# Editing a minibinder against a HigA antidote protein

Our target is an addiction module HigA family antidote from Dyella: MTAIRLDPQFQLDPTQRLRSPGDVLRDDYMLPAAMTATELARRTGLPLRQVRRVIHGEPIDAECAIRFAAVFRTTALYWMVLQVEFDMARERRRHLPGGLGVR

We start from this 65-residue minibinder: MNSEDLILIFPKSDGSYLEIKPSESEEDAEEQLESFGFSEKEVKLYLKHFKNIKRVVEYDNKKAQ

This is the structural model for those sequences.
């Protein structure tokens, strides 16, 4: 089961580092497998430039999610959930650190 | 990895969870998220990804069959 934690009342620690899908990809999947961006591009069939952009925080789409899922044996939804969670967490953090109406 | 029913889990403030299936339409997804207290901006962020979510759900469901 793939879960999205999209609780509107969930409070984020403003010091907590948010992880994009690219951060998760690099830190939790590529590094433990000693996989380079070049190797990932080869295995996914994605252009190397696109792989590098994702690793640096650019948003992913369904195509990326599907291809990452095939390589790392996850669901494709898992990767899209990471993207949605990242976007929502960034939006909630933007209101927390500088916003008076967060509560 | 997946069941045939992909479920979005929304933790509630009392420590329980709300489980829903991804909606078939943007209108239904918008209404569901608003009823759970998501802001208009958060709803727009989800809807930005709606077509991608639908596509990956379809892909995962076909793979599970």
């Amino acid at each position: 089961m793939t879960a999205i934690r999209l609780d509107p009342q969930f409070q984020l620690d403003p010091t907590q580092r948010l992880r994009s899908p690219g951060d998760v990809l690099r830190d939790d999947y590529m590094l433990p497998a000693a996989m380079t961006a070049t190797e990932l591009a080869r295995r996914t069939g994605l252009p190397l430039r696109q792989v590098r952009r994702v690793i640096h925080g650019e948003p992913i789409d369904a195509e990326c999610a599907i291809r990452f899922a095939a390589v790392f044996r996850t669901t494709a939804l898992y990767w899209m959930v990471l993207q949605v969670e990242f976007d929502m967490a960034r939006e909630r953090r933007r209101h927390l650190p500088g916003g008076l109406g967060v509560r | 990895m997946n069941s045939e029913d992909l479920i979005l889990i929304f933790p509630k403030s009392d420590g329980s969870y709300l489980e829903i299936k991804p909606s078939e339409s943007e209108e239904d997804a918008e209404e569901q998220l608003e009823s759970f207290g998501f802001s208009e901006k958060e709803v727009k962020l989800y809807l930005k990804h709606f077509k991608n979510i639908k596509r990956v759900v379809e892909y995962d469901n076909k793979k599970a069959q």

Consider the site in two parts. The binder's first strand lies along the target's N-terminal strand, while its second helix crosses the target's helices, meeting nonpolar Ala62, Leu77 and Met80 and acidic Glu63, Asp87 and Glu91. Every structure and every effect on binding here comes from a prediction model, not from measurement. All edits are to the binder.

## Trial 1: Asp5Asn

We begin by neutralizing Asp5, a loop residue with no steady target contact. With the starting design as the baseline, predicted affinity stays about level. Asn5 finds no partner either, so this charge seems to matter little. We keep Asp5.

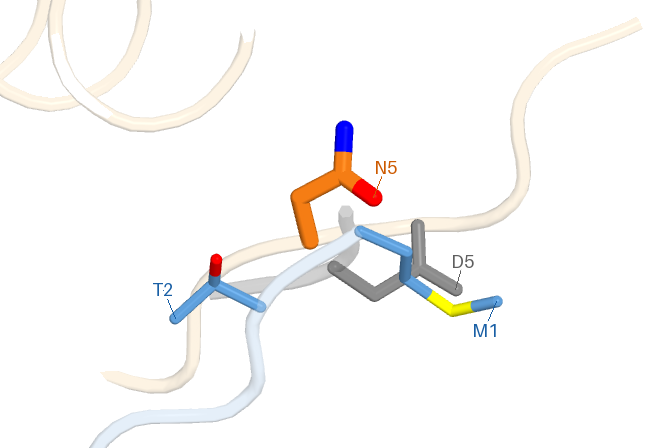
Asp5Asn, with the old side chain gray, the new one orange, and target Met1 and Thr2 blue. Dashes in these pictures mark polar contacts in a single prediction; some don't hold up in repeat predictions, and the text doesn't count them.

## Trial 2: Arg55Gln + Asp60Pro

In the second helix, Arg55 rests on target Ala62 and forms a salt bridge with Glu63. Asp60 touches target Thr75 and Ala76 and hydrogen-bonds to the backbone of Ala76 and Leu77. The thing to know about this pair is that it weakens the predicted interaction, so we drop it. Gln55 keeps only target Ala62, Pro60 has no steady contact, and the binder shifts. Proline cannot replace those hydrogen bonds and may distort the helix.

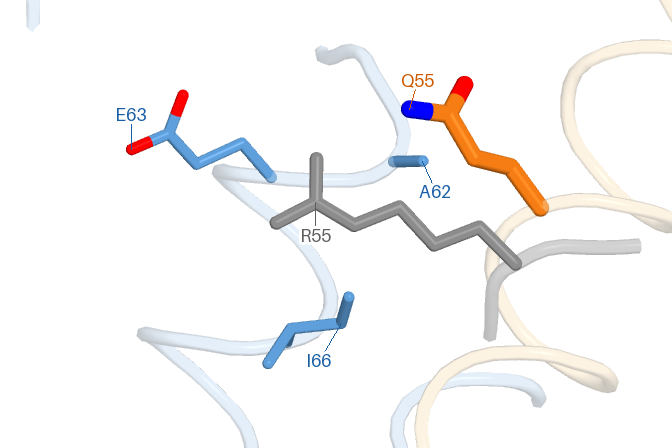
Arg55Gln beside target Ala62, Glu63 and Ile66.

## Trial 3: Gly37Ser + Arg55Tyr

Now salt-bridging Arg55 becomes aromatic, and Gly37, a loop residue without steady contacts, gains a side chain. Against the best design so far, predicted binding is judged far worse. The binder cannot be placed confidently, leaving no contacts to explain why.

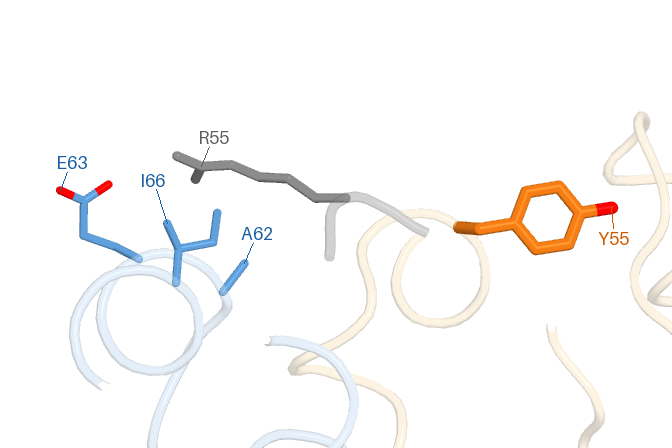
Arg55Tyr laid onto the earlier pose, with target Ala62, Glu63 and Ile66.

## Trial 4: Tyr17Trp + Phe36Trp

Tyr17, in the second strand, hydrogen-bonds to target Arg5; Phe36, in the first helix, has no steady contact. Together the edits keep predicted affinity near baseline, and neither is retained. Trp17 lies against target Arg5 and Pro8, Trp36 stays unengaged, and binder Ile9 loses a backbone hydrogen bond to target Ile4. Gains and losses may cancel.

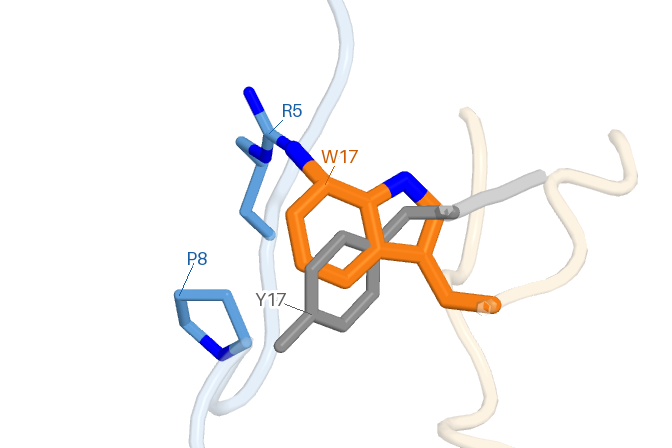
Tyr17Trp near target Arg5 and Pro8, with the old binder laid onto the new pose.

## Trial 5: Arg55Gln

What if we change only Arg55, the partner of target Glu63? This leaves the modelled interaction essentially alone, and arginine stays. Gln55 still touches target Ala62, so the salt bridge appears dispensable, which points to Asp60Pro as the likely problem in trial 2.

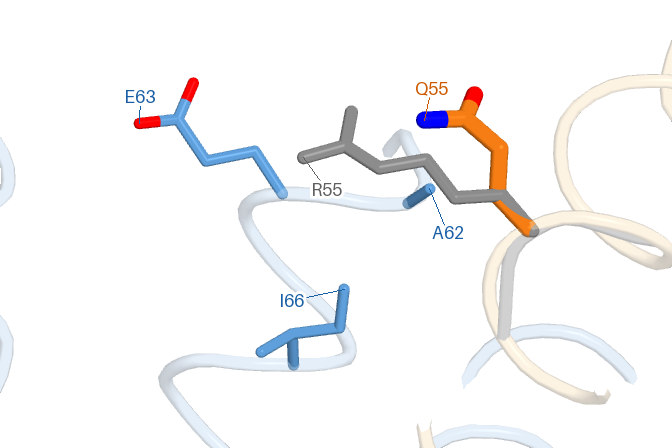
Arg55Gln with target Ala62, Glu63 and Ile66.

## Trial 6: Glu42Phe + Arg55Tyr

Aromatic rings replace two salt-bridging residues of the second helix: Glu42, paired with target Arg92, and Arg55, paired with target Glu63. Computed binding is judged far worse, with no reliable placement. Both variants containing Tyr55 behave this way, which makes it a suspect, though neither isolates it.

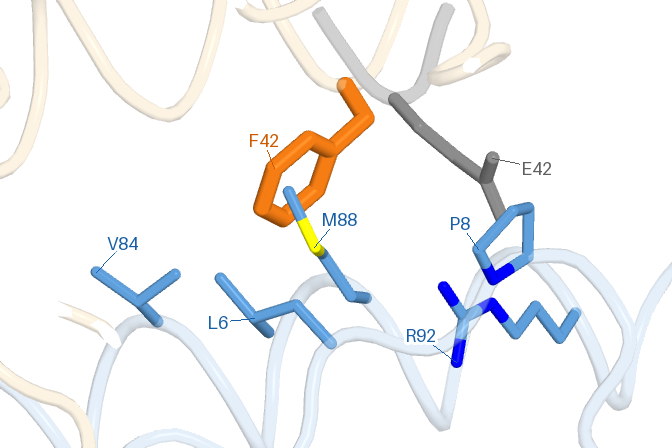
Glu42Phe laid onto the earlier pose, with target residues including Met88 and Arg92.

## Trial 7: Leu45Phe

Leu45, in the second helix, sits against target Asp87 and Glu91. With the best design so far as the baseline, phenylalanine raises predicted affinity greatly, and we carry it forward. Phe45 keeps both neighbours and adds target Met88, while binder His49 gains target Leu6. The broader ring probably covers the nonpolar methionine better, outweighing the loss of binder Glu42's salt bridge.

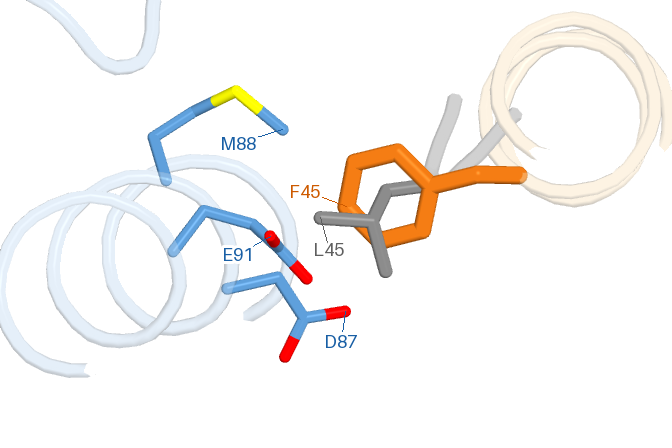
Leu45Phe against target Asp87, Met88 and Glu91.

## Trial 8: Ile9Asn + Phe10Tyr

In the first strand, Ile9 touches target Ala3 and Arg5 and pairs its backbone with target Ile4 and Leu6. Phe10 also touches that leucine. These edits weaken the predicted interaction. Tyr10 holds its contact, but Asn9 only grazes the target, and backbone bonds to target Thr2 disappear. Asparagine favors strands less than isoleucine does, which may loosen the pairing.

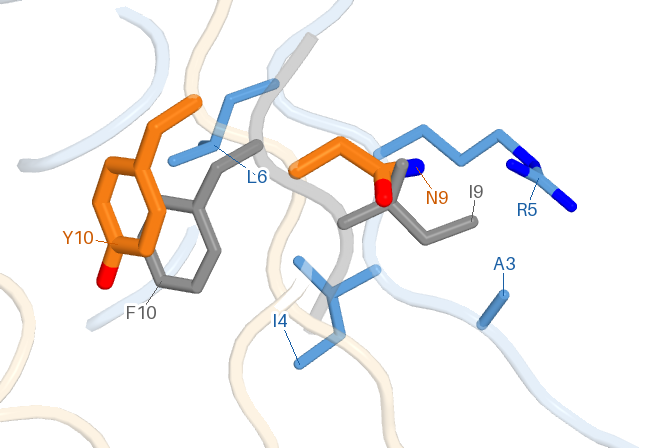
Ile9Asn + Phe10Tyr along target Ala3, Ile4, Arg5 and Leu6.

## Trial 9: Lys41His

Lys41, in the second helix, has no steady contact in the best design so far. The histidine variant's predicted binding is judged equivalent, so lysine stays. His41 merely brushes target Glu91, probably too lightly to matter.

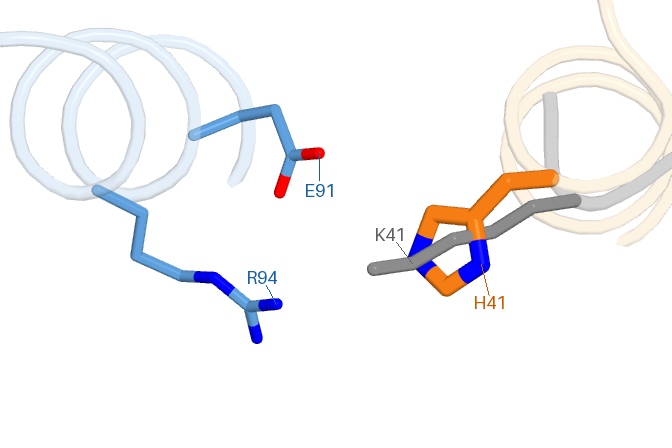
Lys41His near target Glu91 and Arg94.

## Trial 10: Met1Phe + Leu8Tyr

The binder's terminal Met1 grazes target Leu77, and its strand residue Leu8 rests on target Ile4. Enlarging both lowers predicted affinity sharply. Phe1 settles on target Leu77 and Tyr8 adds target Val84, yet the binder shifts and loses backbone bonds to target Thr2. The extra bulk may pry the strands apart.

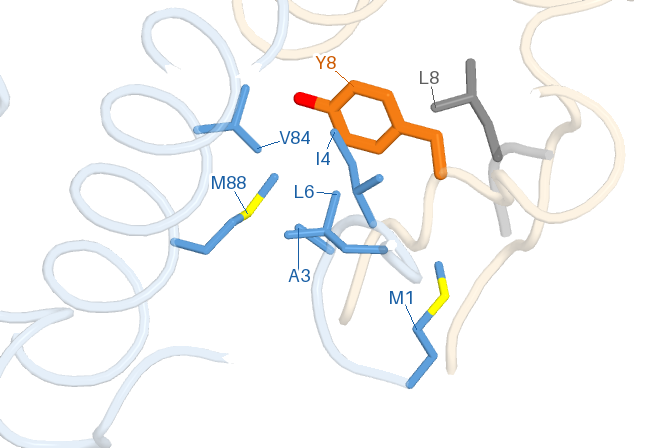
Leu8Tyr among target residues including Ile4, Leu6 and Val84.

## Trial 11: Arg55Trp

Back to Arg55, which now touches target Ala62 and Ile66 while pairing with Glu63. The thing to know about tryptophan here is that it greatly weakens the modelled interaction. Trp55 keeps the packing and loses the salt bridge. Since glutamine gave up that bridge harmlessly earlier, a poorly accommodated ring is the likelier cause, consistent with the tyrosine variants.

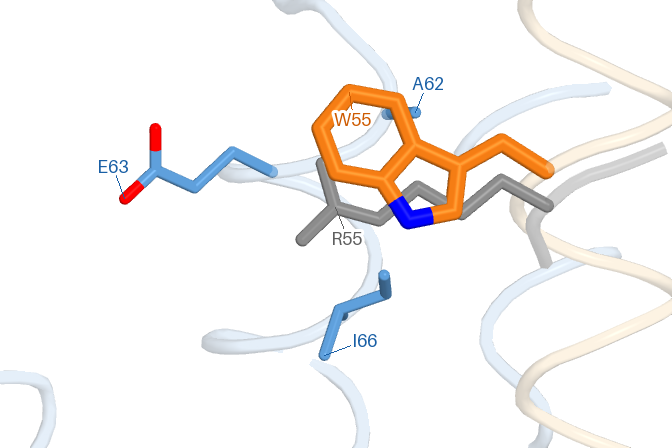
Arg55Trp beside target Ala62, Glu63 and Ile66.

## Trial 12: Pro11Gly + Val57Ala

Pro11, in the first strand, lies against target Leu6 and Asp7; Val57, in the second helix, skims target Leu77. Against the best design so far, predicted binding is judged better, and both edits go forward. Gly11 makes a backbone hydrogen bond with target Leu6, while Ala57 has no steady contact. Glycine has the backbone NH that proline lacks, plausibly extending the strand pairing, though we cannot separate the two edits.

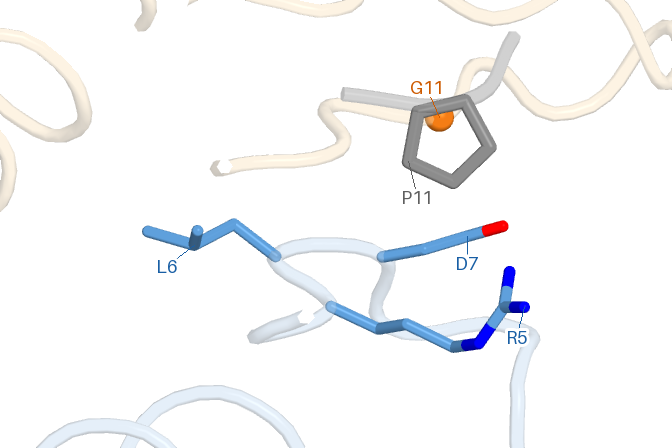
Pro11Gly alongside target Arg5, Leu6 and Asp7.

## Trial 13: Asp5Met + Leu8Glu

Asp5 now shares a backbone hydrogen bond with target Thr2, and Leu8 covers target Ile4 and Leu6. Replacing both drops predicted affinity far below baseline. Met5 touches that threonine without the bond, Glu8 forms a salt bridge with target Arg5, and the binder moves. A new charge pair seems poor compensation for lost nonpolar packing.

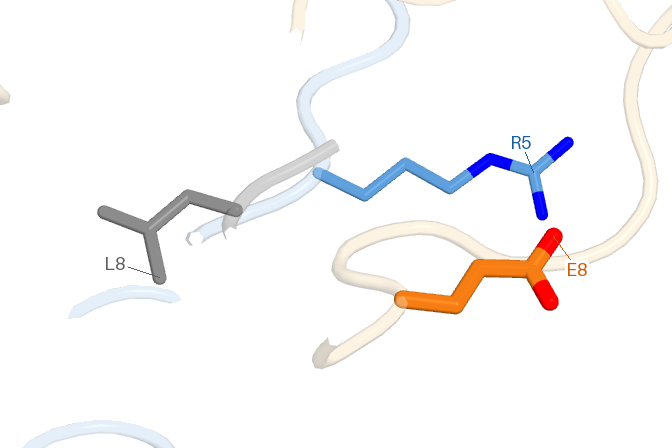
Leu8Glu and target Arg5, with the old binder laid onto the new pose.

## Trial 14: Leu6His + Tyr46Leu

The binder's strand residue Leu6 contacts target Thr2, Ile4 and Leu77; its helix residue Tyr46 contacts target Leu6 and Met88. This pair greatly weakens the predicted interaction. His6 scarcely reaches target Thr2, Leu46 keeps only target Met88, and the binder shifts. Both old residues span the target's strand and helices, so either loss could matter.

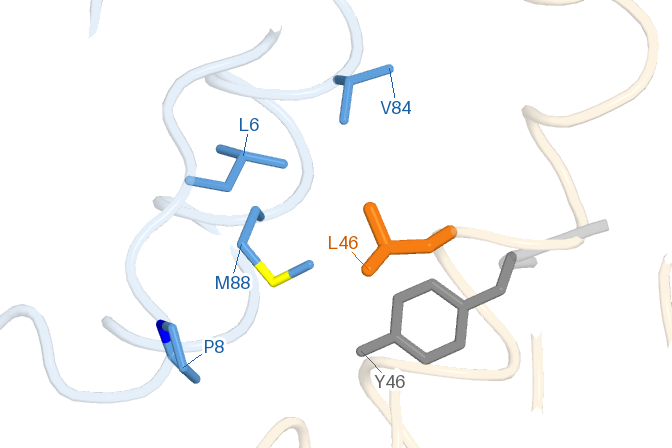
Tyr46Leu with target Leu6, Pro8, Val84 and Met88.

## Trial 15: Leu6Gly + Phe45Tyr

Here binder Leu6 loses that spanning side chain, and Phe45, on target Asp87, Met88 and Glu91, gains a hydroxyl. Computed binding is judged far worse. Gly6 makes no steady contact, Tyr45 hydrogen-bonds to target Glu91 but leaves Met88, and the strand pairing frays as the binder moves. Lost hydrophobic contact at either position may be responsible.

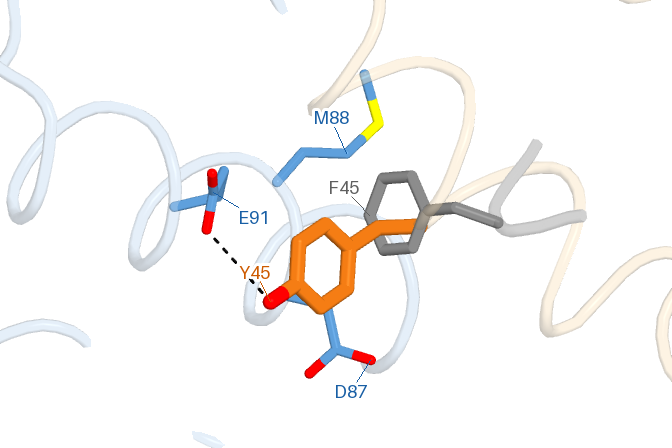
Phe45Tyr against target Asp87, Met88 and Glu91.

## Trial 16: Leu6Val + Val56Ala

Binder Leu6 shrinks along with Val56, a helix residue nestled among target Ala62, Ala76, Leu77 and Met80. Predicted affinity stays near baseline, and neither edit is kept. Val6 retains target Ile4, and Ala56 retains target Ala76 and Leu77. Smaller side chains apparently suffice when they preserve some nonpolar packing.

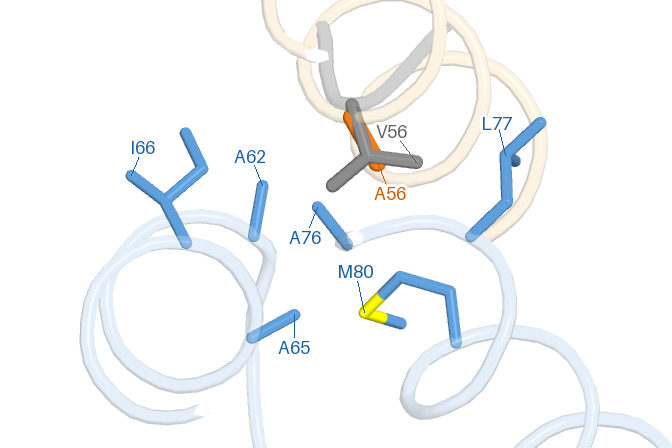
Val56Ala among target residues including Ala62, Ala76, Leu77 and Met80.

## Trial 17: Lys21Leu + Val56Lys

Lys21, in a loop without steady contacts, turns nonpolar, while Val56, in its hydrophobic patch, takes a charge. Together they greatly weaken the modelled interaction, and no trustworthy placement emerges. Burying lysine in that patch is a plausible cause, though it is not tested alone.

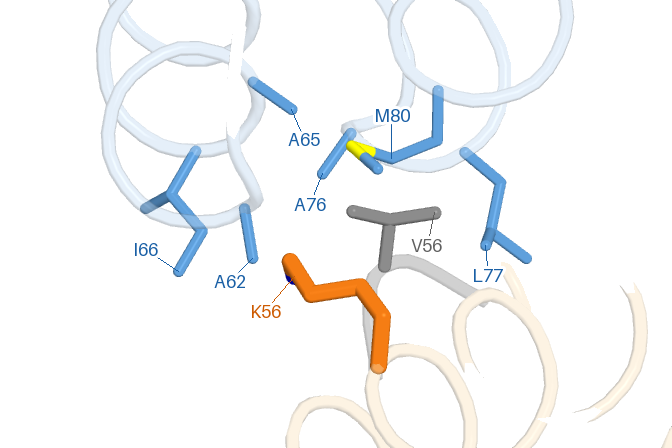
Val56Lys laid onto the earlier view of target Ala62, Ala76, Leu77 and Met80.

## Leu45Phe + Pro11Gly + Val57Ala

The best design overall carries these three edits and is predicted to bind far better than the start: MNSEDLILIFGKSDGSYLEIKPSESEEDAEEQLESFGFSEKEVKFYLKHFKNIKRVAEYDNKKAQ

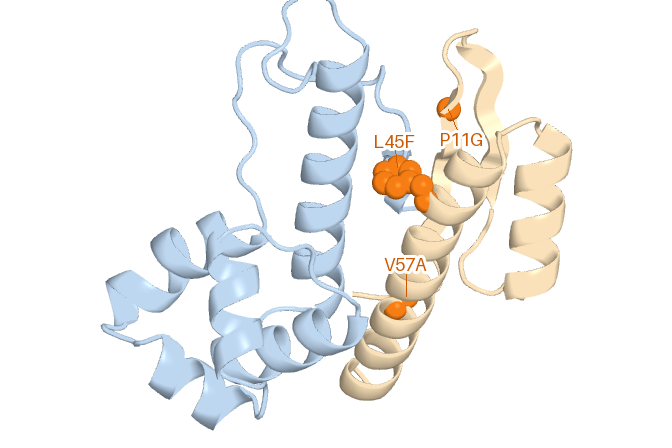
The final complex, with the target pale blue, the binder pale orange and the changed side chains as orange spheres.

So what does this target want? Along its N-terminal strand, the predictions favor backbone pairing from binder positions 5, 7, 9 and 11, supported by nonpolar side chains at 6, 8 and 9 and probably a free backbone NH at 11.

Across its helices, they favor phenylalanine at binder position 45, reaching target Met88, and a small nonpolar residue at 56. The best design also keeps binder Tyr46 for packing and His49, Asn52 and Asp60 for hydrogen bonds. Salt bridges appear less important.

The predictions disfavor a bulky aromatic at binder position 55. With less certainty, because the edits come in pairs, they also argue against histidine or glycine at 6, tyrosine or glutamate at 8, asparagine at 9, lysine at 56 and proline at 60.